User: How does a nanobody grip a helical surface where greasy side chains lie among charged ones? The target is an aldolase from Rhodospirillales: MTDAFREIEKSHEAKFKLDEERQFKAQSRCNRRLGAWAAERMGLAGSKAGDYAQALVLYNLDHPEPHAVIAKIESDFAAAGVQVGEREIIAHCERFRAEALEELLSVYPDPLDADHMQIGG

The starting nanobody is: QVQLVESGGGLVQAGGSLRLSCAASGSISGVLLEGWYRQAPGKQRELVAAIIDDRFIAYADSVKGRFTLSRDNAKNTVYLQMNSLKPEDTAVYYCNVRSSGDYWGQGTQVTVSS

The two are predicted to dock like this:
């Protein structure tokens, strides 16, 4: 019985870790899409748009605090004369994140669909 | 825990070459980024080269065409081939692997003499 309880706990911990990995990868995919969208709004094309999107992904890795990516895009938009506010940027980010999470379900099963999040104790 | 072990640094004359290696002591799941950063004294740490999301490769502009990043999946090892080295490449080079956790090596000194 103790061994069975430990196996259940290990299963829940593994699923929780997989969800953390999915969330982390989803943020990166969101940032790449958000960067591509922002680049288009600034009139960048081709390799320059790809470079901006990649730079945004790297920026977030080095600035993980909330809204850092949003503030960077706002600053870049201001420098480029693009009239897009924080609310619209956040809305795109939320949409792209939701899309990225859905894409990652084949690798990282949704913990709510696979198991209840209850842990004994 | 998983450790990153760097090797291959040292002293080299300008125009020379070095190959850095970074081996992981175990598996890291959910890797987003693996590659190299460097930091010269009194300067901010900067990205040198990285593989991102297993397919996008980034290089700093200052090293494009001179440095080549590669990975040996069987050995869990990432390599940085550094050719045509310049004194401004002098720095401590750090291996970095990013997943939901953030893993760094201890750093290896690269010194390029003029």
């Amino acid at each position: 019985m103790t061994d069975a309880f430990r196996e259940i706990e290990k299963s829940h911990e593994a699923k929780f870790k997989l969800d953390e990995e999915r969330q982390f990868k989803a943020q990166s995919r969101c940032n790449r899409r958000l960067g591509a969208w922002a680049a288009e709004r600034m009139g960048l094309a081709g390799s320059k748009a790809g470079d901006y999107a990649q730079a945004l992904v790297l920026y977030n890795l080095d600035h993980p605090e909330p809204h850092a990516v949003i503030a960077k895009i706002e600053s870049d938009f201001a420098a480029a004369g693009v009239q897009v506010g924080e609310r619209e940027i956040i809305a795109h980010c939320e949409r792209f994140r939701a899309e990225a999470l859905e894409e990652l379900l084949s690798v990282y099963p949704d913990p709510l669909d696979a198991d209840h999040m209850q842990i004994g104790g | 825990q998983v450790q990153l072990v760097e090797s291959g640094g040292g002293l080299v004359q300008a125009g020379g070459s070095l190959r850095l290696s970074c081996a992981a002591s175990g598996s890291i799941s959910g890797v987003l980024l693996e590659g190299w950063y460097r930091q010269a004294p009194g300067k901010q740490r900067e990205l040198v080269a990285a593989i991102i999301d297993d397919r996008f490769i980034a290089y700093a502009d200052s090293v494009k065409g001179r440095f080549t990043l590669s990975r040996d999946n069987a050995k869990n090892t990432v390599y940085l081939q550094m050719n045509s080295l310049k004194p401004e490449d002098t720095a401590v080079y750090y291996c970095n692997v990013r997943s939901s956790g953030d893993y760094w090596g201890q750093g290896t000194q690269v010194t390029v003499s003029s």

Model: It has to cover nonpolar groups without burying charges that lack partners. At the start, binder L32 rests on target F24, S28 and L61, while binder D53 pairs with target K25 and R29, and binder R98 with target D62. Numbering is sequential along each chain, not by an antibody scheme. All structures and outcomes here are computed, not measured. Each variant is compared with the template, the best design so far.

User: Binder Y59, in CDR2, has no steady target contact. What does Y59I do?

Model: It ranks higher and becomes the template. I59 has no steady contact either, so the interface doesn't explain the gain.

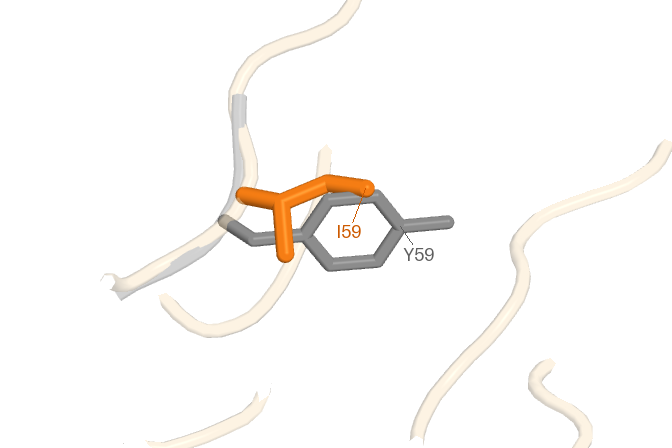
Y59I, with no target residue near enough to draw; close-ups show old side chains gray, new ones orange and target residues blue. In every panel, a dashed line is a polar contact in that particular model; a bond that most other predictions lack is treated as absent in the text.

User: What about L32A with I52P? L32 in CDR1 touches target F24, S28 and L61; I52 in CDR2 touches target Q54 and L58.

Model: This ranks far lower, with no reliable pose. Lost nonpolar surface or proline's backbone constraint could be responsible.

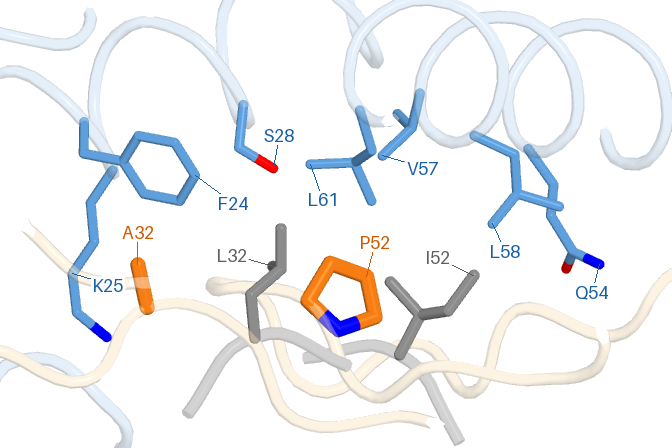
L32A and I52P near target F24, S28, Q54, L58 and L61.

User: And I52F with R55D? I52 still lies on target Q54 and L58, and R55 has no steady partner.

Model: The pair ranks higher and is carried forward. The nanobody docks differently, with F52 against target S28, V57 and L61, while D55 has no lasting contact. The ring may fill this patch better, though removing a positive charge near a basic helix could also help.

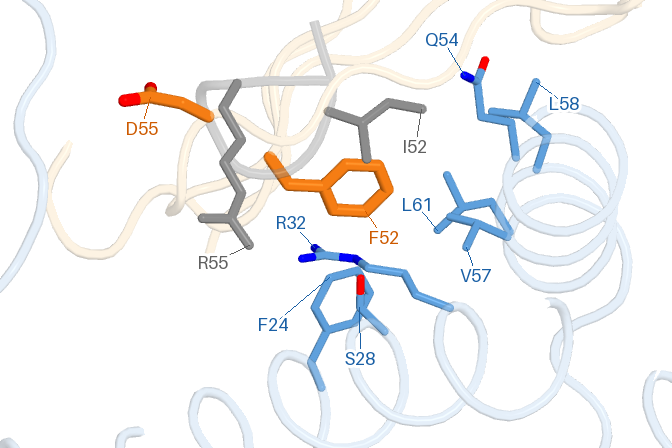
I52F and R55D near target F24, S28, R32, V57 and L61.

User: L32 now sits on target E21, F24 and K25, and A50 grazes target L58. How do L32V and A50Y fare?

Model: They rank far lower. In a different pose, V32 keeps only target E21, and Y50 meets target L61. Valine may be too short, or tyrosine too bulky.

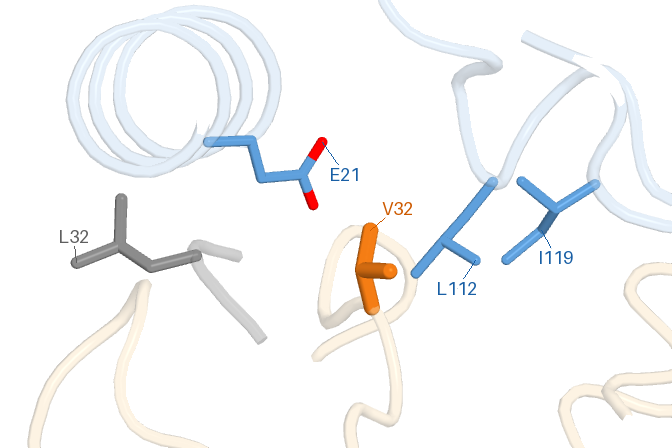
L32V near target E21, L112 and I119, with the old binder laid onto the new pose.

User: Suppose A50S comes with F52I, changing the light touch on target L58 and the ring on target S28, V57 and L61.

Model: That ranks far lower. S50 has no steady contact, and I52 only brushes target L58. The pose shifts: binder R98 regains target L61 and D62, but binder L33 leaves target F24 and L61. This suggests the ring matters, though serine may share the blame.

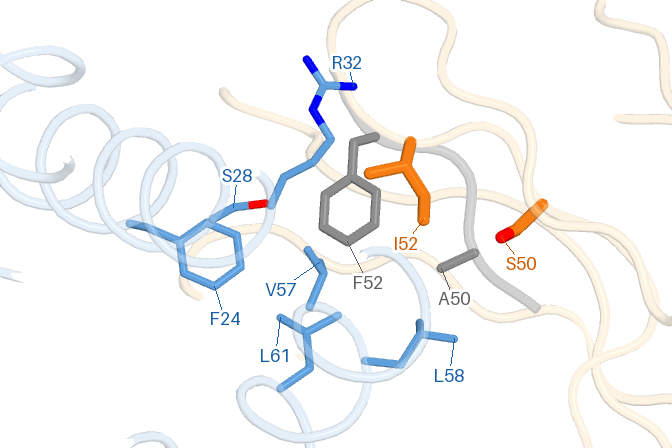
F52I and A50S near target F24, S28, V57, L58 and L61.

User: G26 skims I119 to G121 in the target's C-terminal tail, and A58 rests on target Q54 and L58. What of G26N with A58V?

Model: The variant ranks lower. N26 loses the tail, and V58 adds target V57, but the pose shifts, separating binder L47 from target L61 and binder K64 from target D51. Extra bulk at 58 may displace the framework.

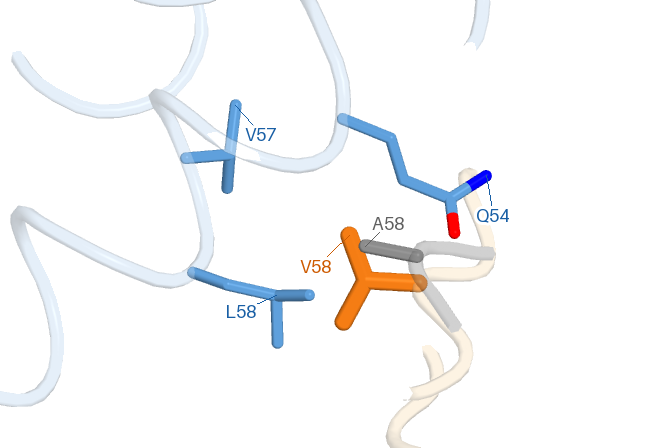
A58V beside target Q54, V57 and L58.

User: How about A58P with R98I? A58 touches target Q54 and L58, and R98 in CDR3 leans on target F24.

Model: Together they rank far lower. Both keep their partners, yet the pose moves and binder D53 and D54 lose their salt bridges to target R29. Proline may distort CDR2, though its effect isn't isolated.

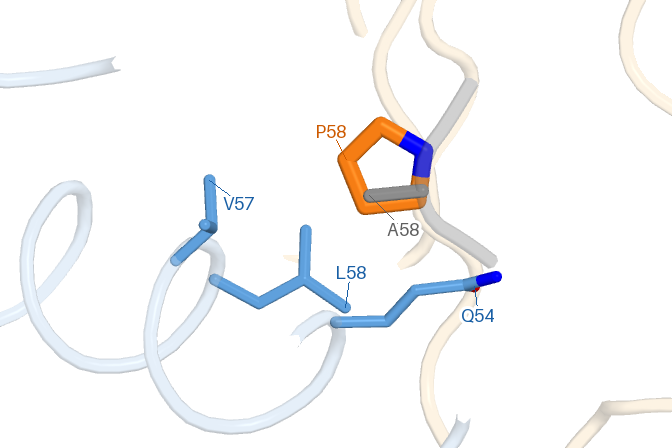
A58P beside target Q54, V57 and L58.

User: S29 grazes target H116, and D54 forms salt bridges with target R29 and R32. What happens with S29G and D54Y?

Model: The result ranks far lower. In a shifted pose, G29 brushes target E21 and Y54 finds no steady partner. Losing the carboxylate between the arginines is a likely cost.

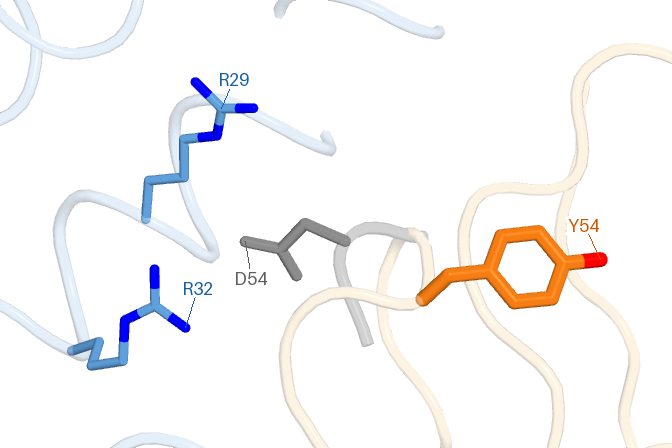
D54Y near target R29 and R32.

User: And G30D alone? G30 lightly touches target E21, H116 and M117.

Model: It ranks about the same, so the template stays. D30 lies near the like charge of target E21, apparently at little cost.

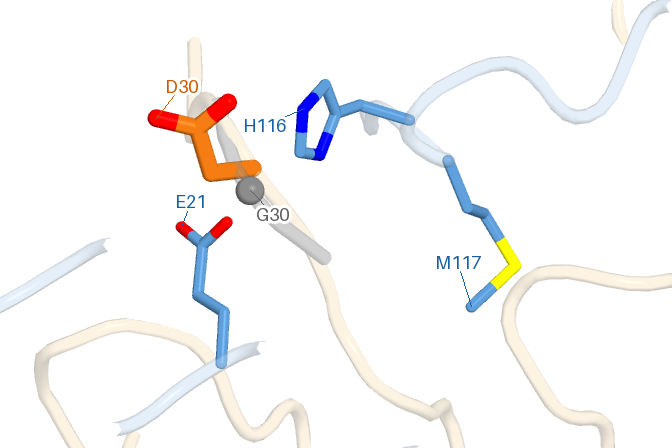
G30D near target E21, H116 and M117.

User: S27 hydrogen-bonds to the backbone of target G121, and L33 lies on target F24 and L61. What do S27T and L33D give?

Model: A variant that ranks far lower and has no dependable pose. Threonine keeps a hydroxyl, so the likelier cause is aspartate's charge on a greasy patch.

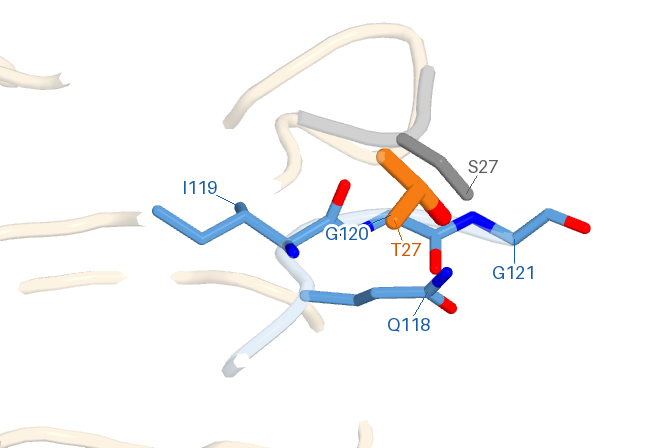
S27T near target Q118 to G121, with the variant laid onto the earlier design's pose.

User: What if S27D changes that partner of target G121, while E34P replaces a residue resting on target I119?

Model: This ranks far lower. The binder docks differently, with D27 paired to target K17 and P34 lacking steady contact. Proline may disrupt the strand leaving CDR1, outweighing the new salt bridge.

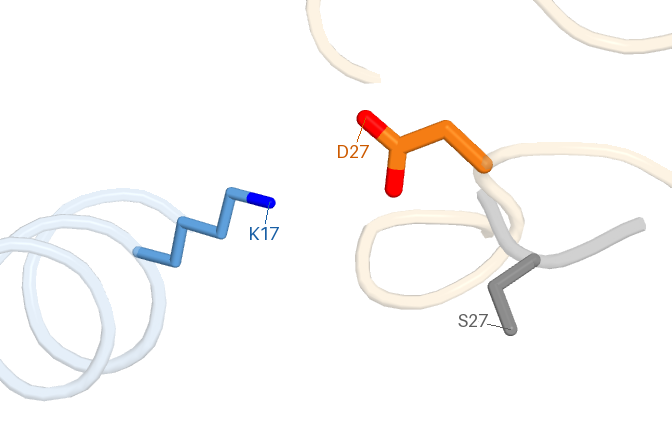
S27D near target K17, with the old binder laid onto the new pose.

User: Take G30R with A58Y. G30 skims target E21, H116 and M117; A58 sits on target Q54 and L58.

Model: They rank far lower, and no clear pose emerges. Tyrosine may not fit where alanine meets the helix, although arginine's part can't be separated here.

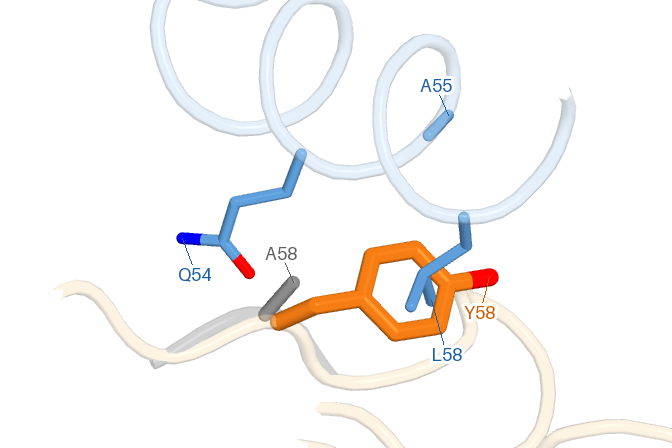
A58Y near target Q54, A55 and L58, with the variant laid onto the earlier design's pose.

User: D53 lies against target K25 and forms salt bridges with it and target R29. What does D53N do?

Model: It ranks lower. N53 only grazes target E21 and K25, and binder D54 loses target R29 too. Asparagine seems to surrender the charge pairing without adding packing in return.

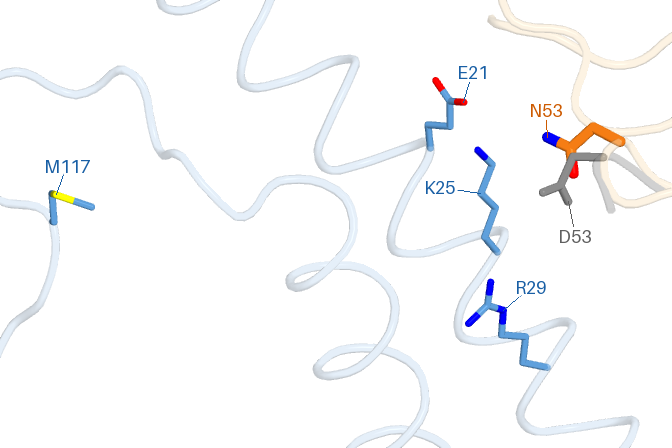
D53N near target E21, K25 and R29.

User: And D53N with A58I, changing both the partner of target K25 and R29 and the contact with target Q54 and L58?

Model: That ranks far lower, without a trustworthy pose. Since D53N alone costs less, isoleucine probably adds harm by crowding the helix.

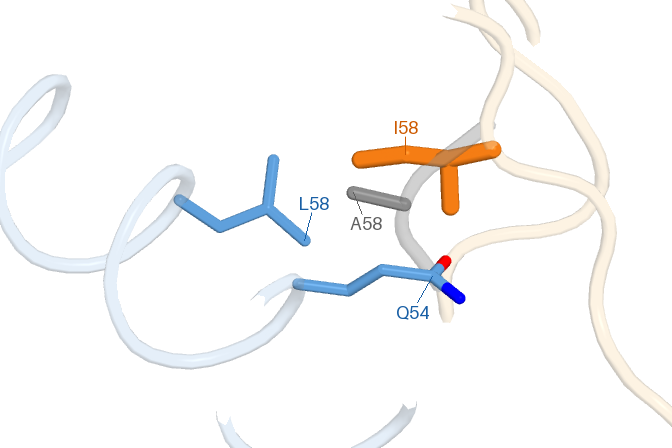
A58I near target Q54 and L58.

User: D54 pairs with target R29 and R32, and V97 touches target I119. How do D54G and V97E compare?

Model: They rank far lower. Neither new residue holds a contact. As the pose shifts, binder I57 gains a backbone hydrogen bond with target Q54, but binder F52 leaves target S28. Lost salt bridges and lost nonpolar contact may both count.

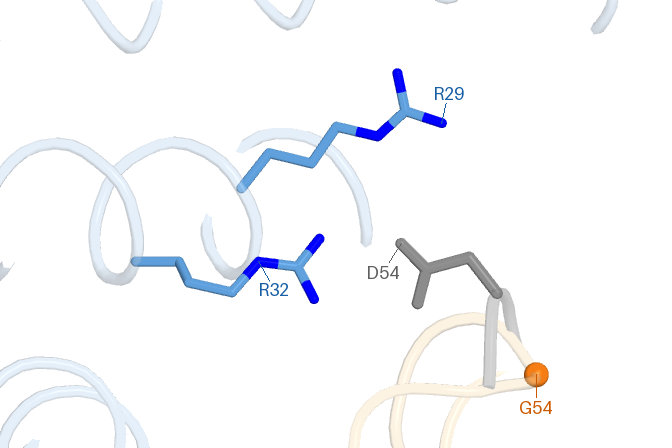
D54G near target R29 and R32.

User: What about S29R and D53I, where S29 brushes target H116 and D53 pairs with target K25 and R29?

Model: This combination ranks far lower. Binder R29 has no steady partner, and I53 rests on target E21 and K25. The pose shifts and binder D54 loses target R29, so isoleucine's packing may be too little compensation.

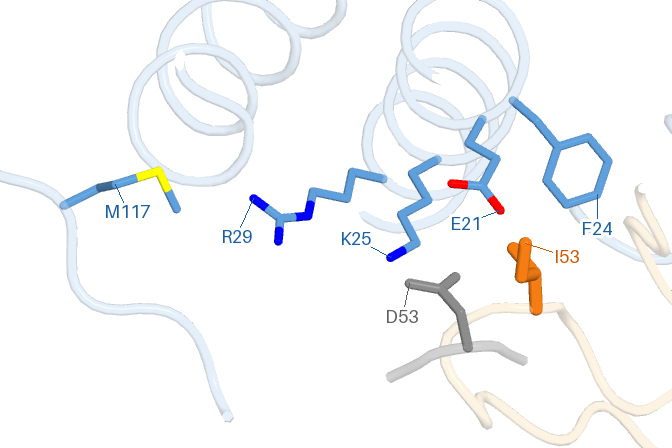
D53I near target E21, F24, K25 and R29.

User: Consider D54R with A58I. D54 faces target R29 and R32; A58 faces target Q54 and L58.

Model: The variant ranks far lower, with its placement unresolved. Repulsion among arginines and crowding at 58 are both plausible.

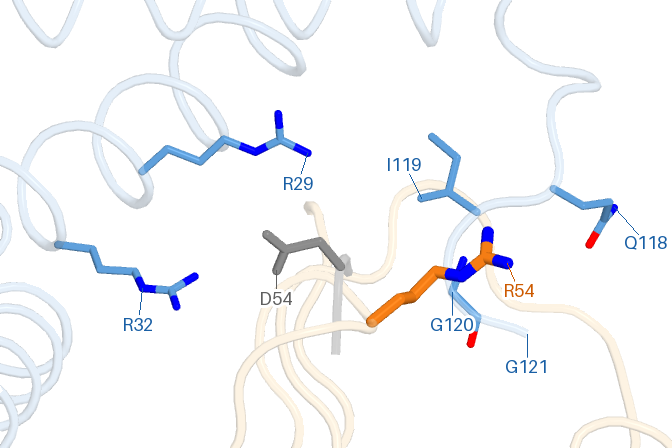
D54R near target R29, R32 and the tail from Q118 to G121.

User: What do D53W and F56Y do? D53 pairs with target K25 and R29, and F56 lies on target R32 and V57.

Model: They rank higher and join the template. W53 spreads across target F24, K25, S28 and R29, while Y56 keeps the same partners. Binder L33 leaves target F24, and binder D54 stops packing on target R29 but keeps its salt bridges. The broad indole plausibly replaces charge pairing by covering the phenyl ring and the long lysine and arginine stems, though Y56 may contribute.

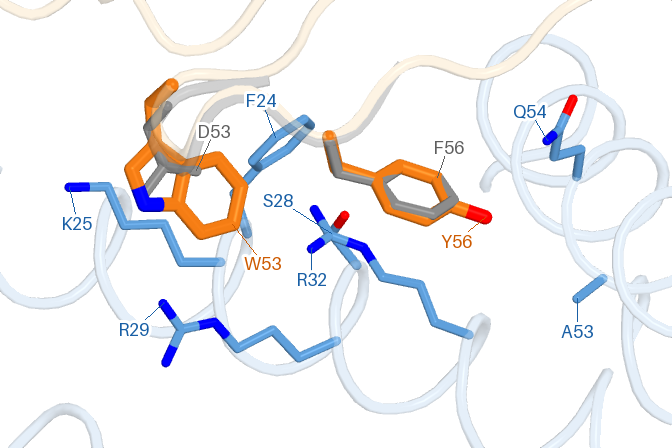
D53W and F56Y near target F24, K25, S28, R29 and R32.

User: On this template G30 just grazes target E21. What does G30R do alone?

Model: It ranks about the same and isn't kept. Binder R30 forms a salt bridge with target E21 and hydrogen bonds with target H116 and M117, and neighbouring CDR1 residues also bond to the tail. Binder D54 loses its salt bridge to target R29, which may offset those gains.

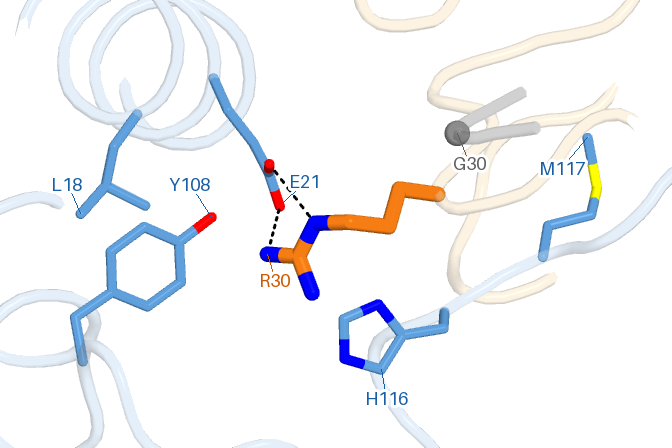
G30R near target E21, H116 and M117.

User: Which design is best overall?

Model: The one carrying I52F, D53W, R55D, F56Y and Y59I. It ranks far higher than the start, with a confidently predicted interface: QVQLVESGGGLVQAGGSLRLSCAASGSISGVLLEGWYRQAPGKQRELVAAIFWDDYIAIADSVKGRFTLSRDNAKNTVYLQMNSLKPEDTAVYYCNVRSSGDYWGQGTQVTVSS

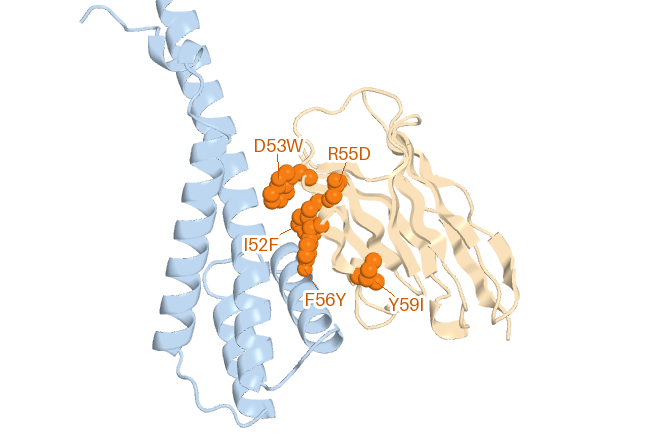
The final complex, with the target pale blue, the binder pale orange and side chains that differ from the start as orange spheres.

User: So what does this target want from a binder?

Model: The predictions favor an aromatic CDR2: F52 on target F24, S28, V57 and L61, W53 on target F24, K25, S28 and R29, and Y56 on target R32 and V57. Binder leucines 32, 33 and 47 extend that cover over target F24, L58 and L61. At the edges, the models favor acidic binder D54 for target R29 and R32, and binder K64 for target D51. Binder position 58 seems to need a small residue like alanine against target Q54 and L58.

They disfavor bulk at 58, losing the acid at 54, shortening the CDR1 leucines or making them charged, and prolines in or beside these loops, though that evidence comes from paired mutations. At 53, giving up the charge appears to pay only when broad packing replaces it.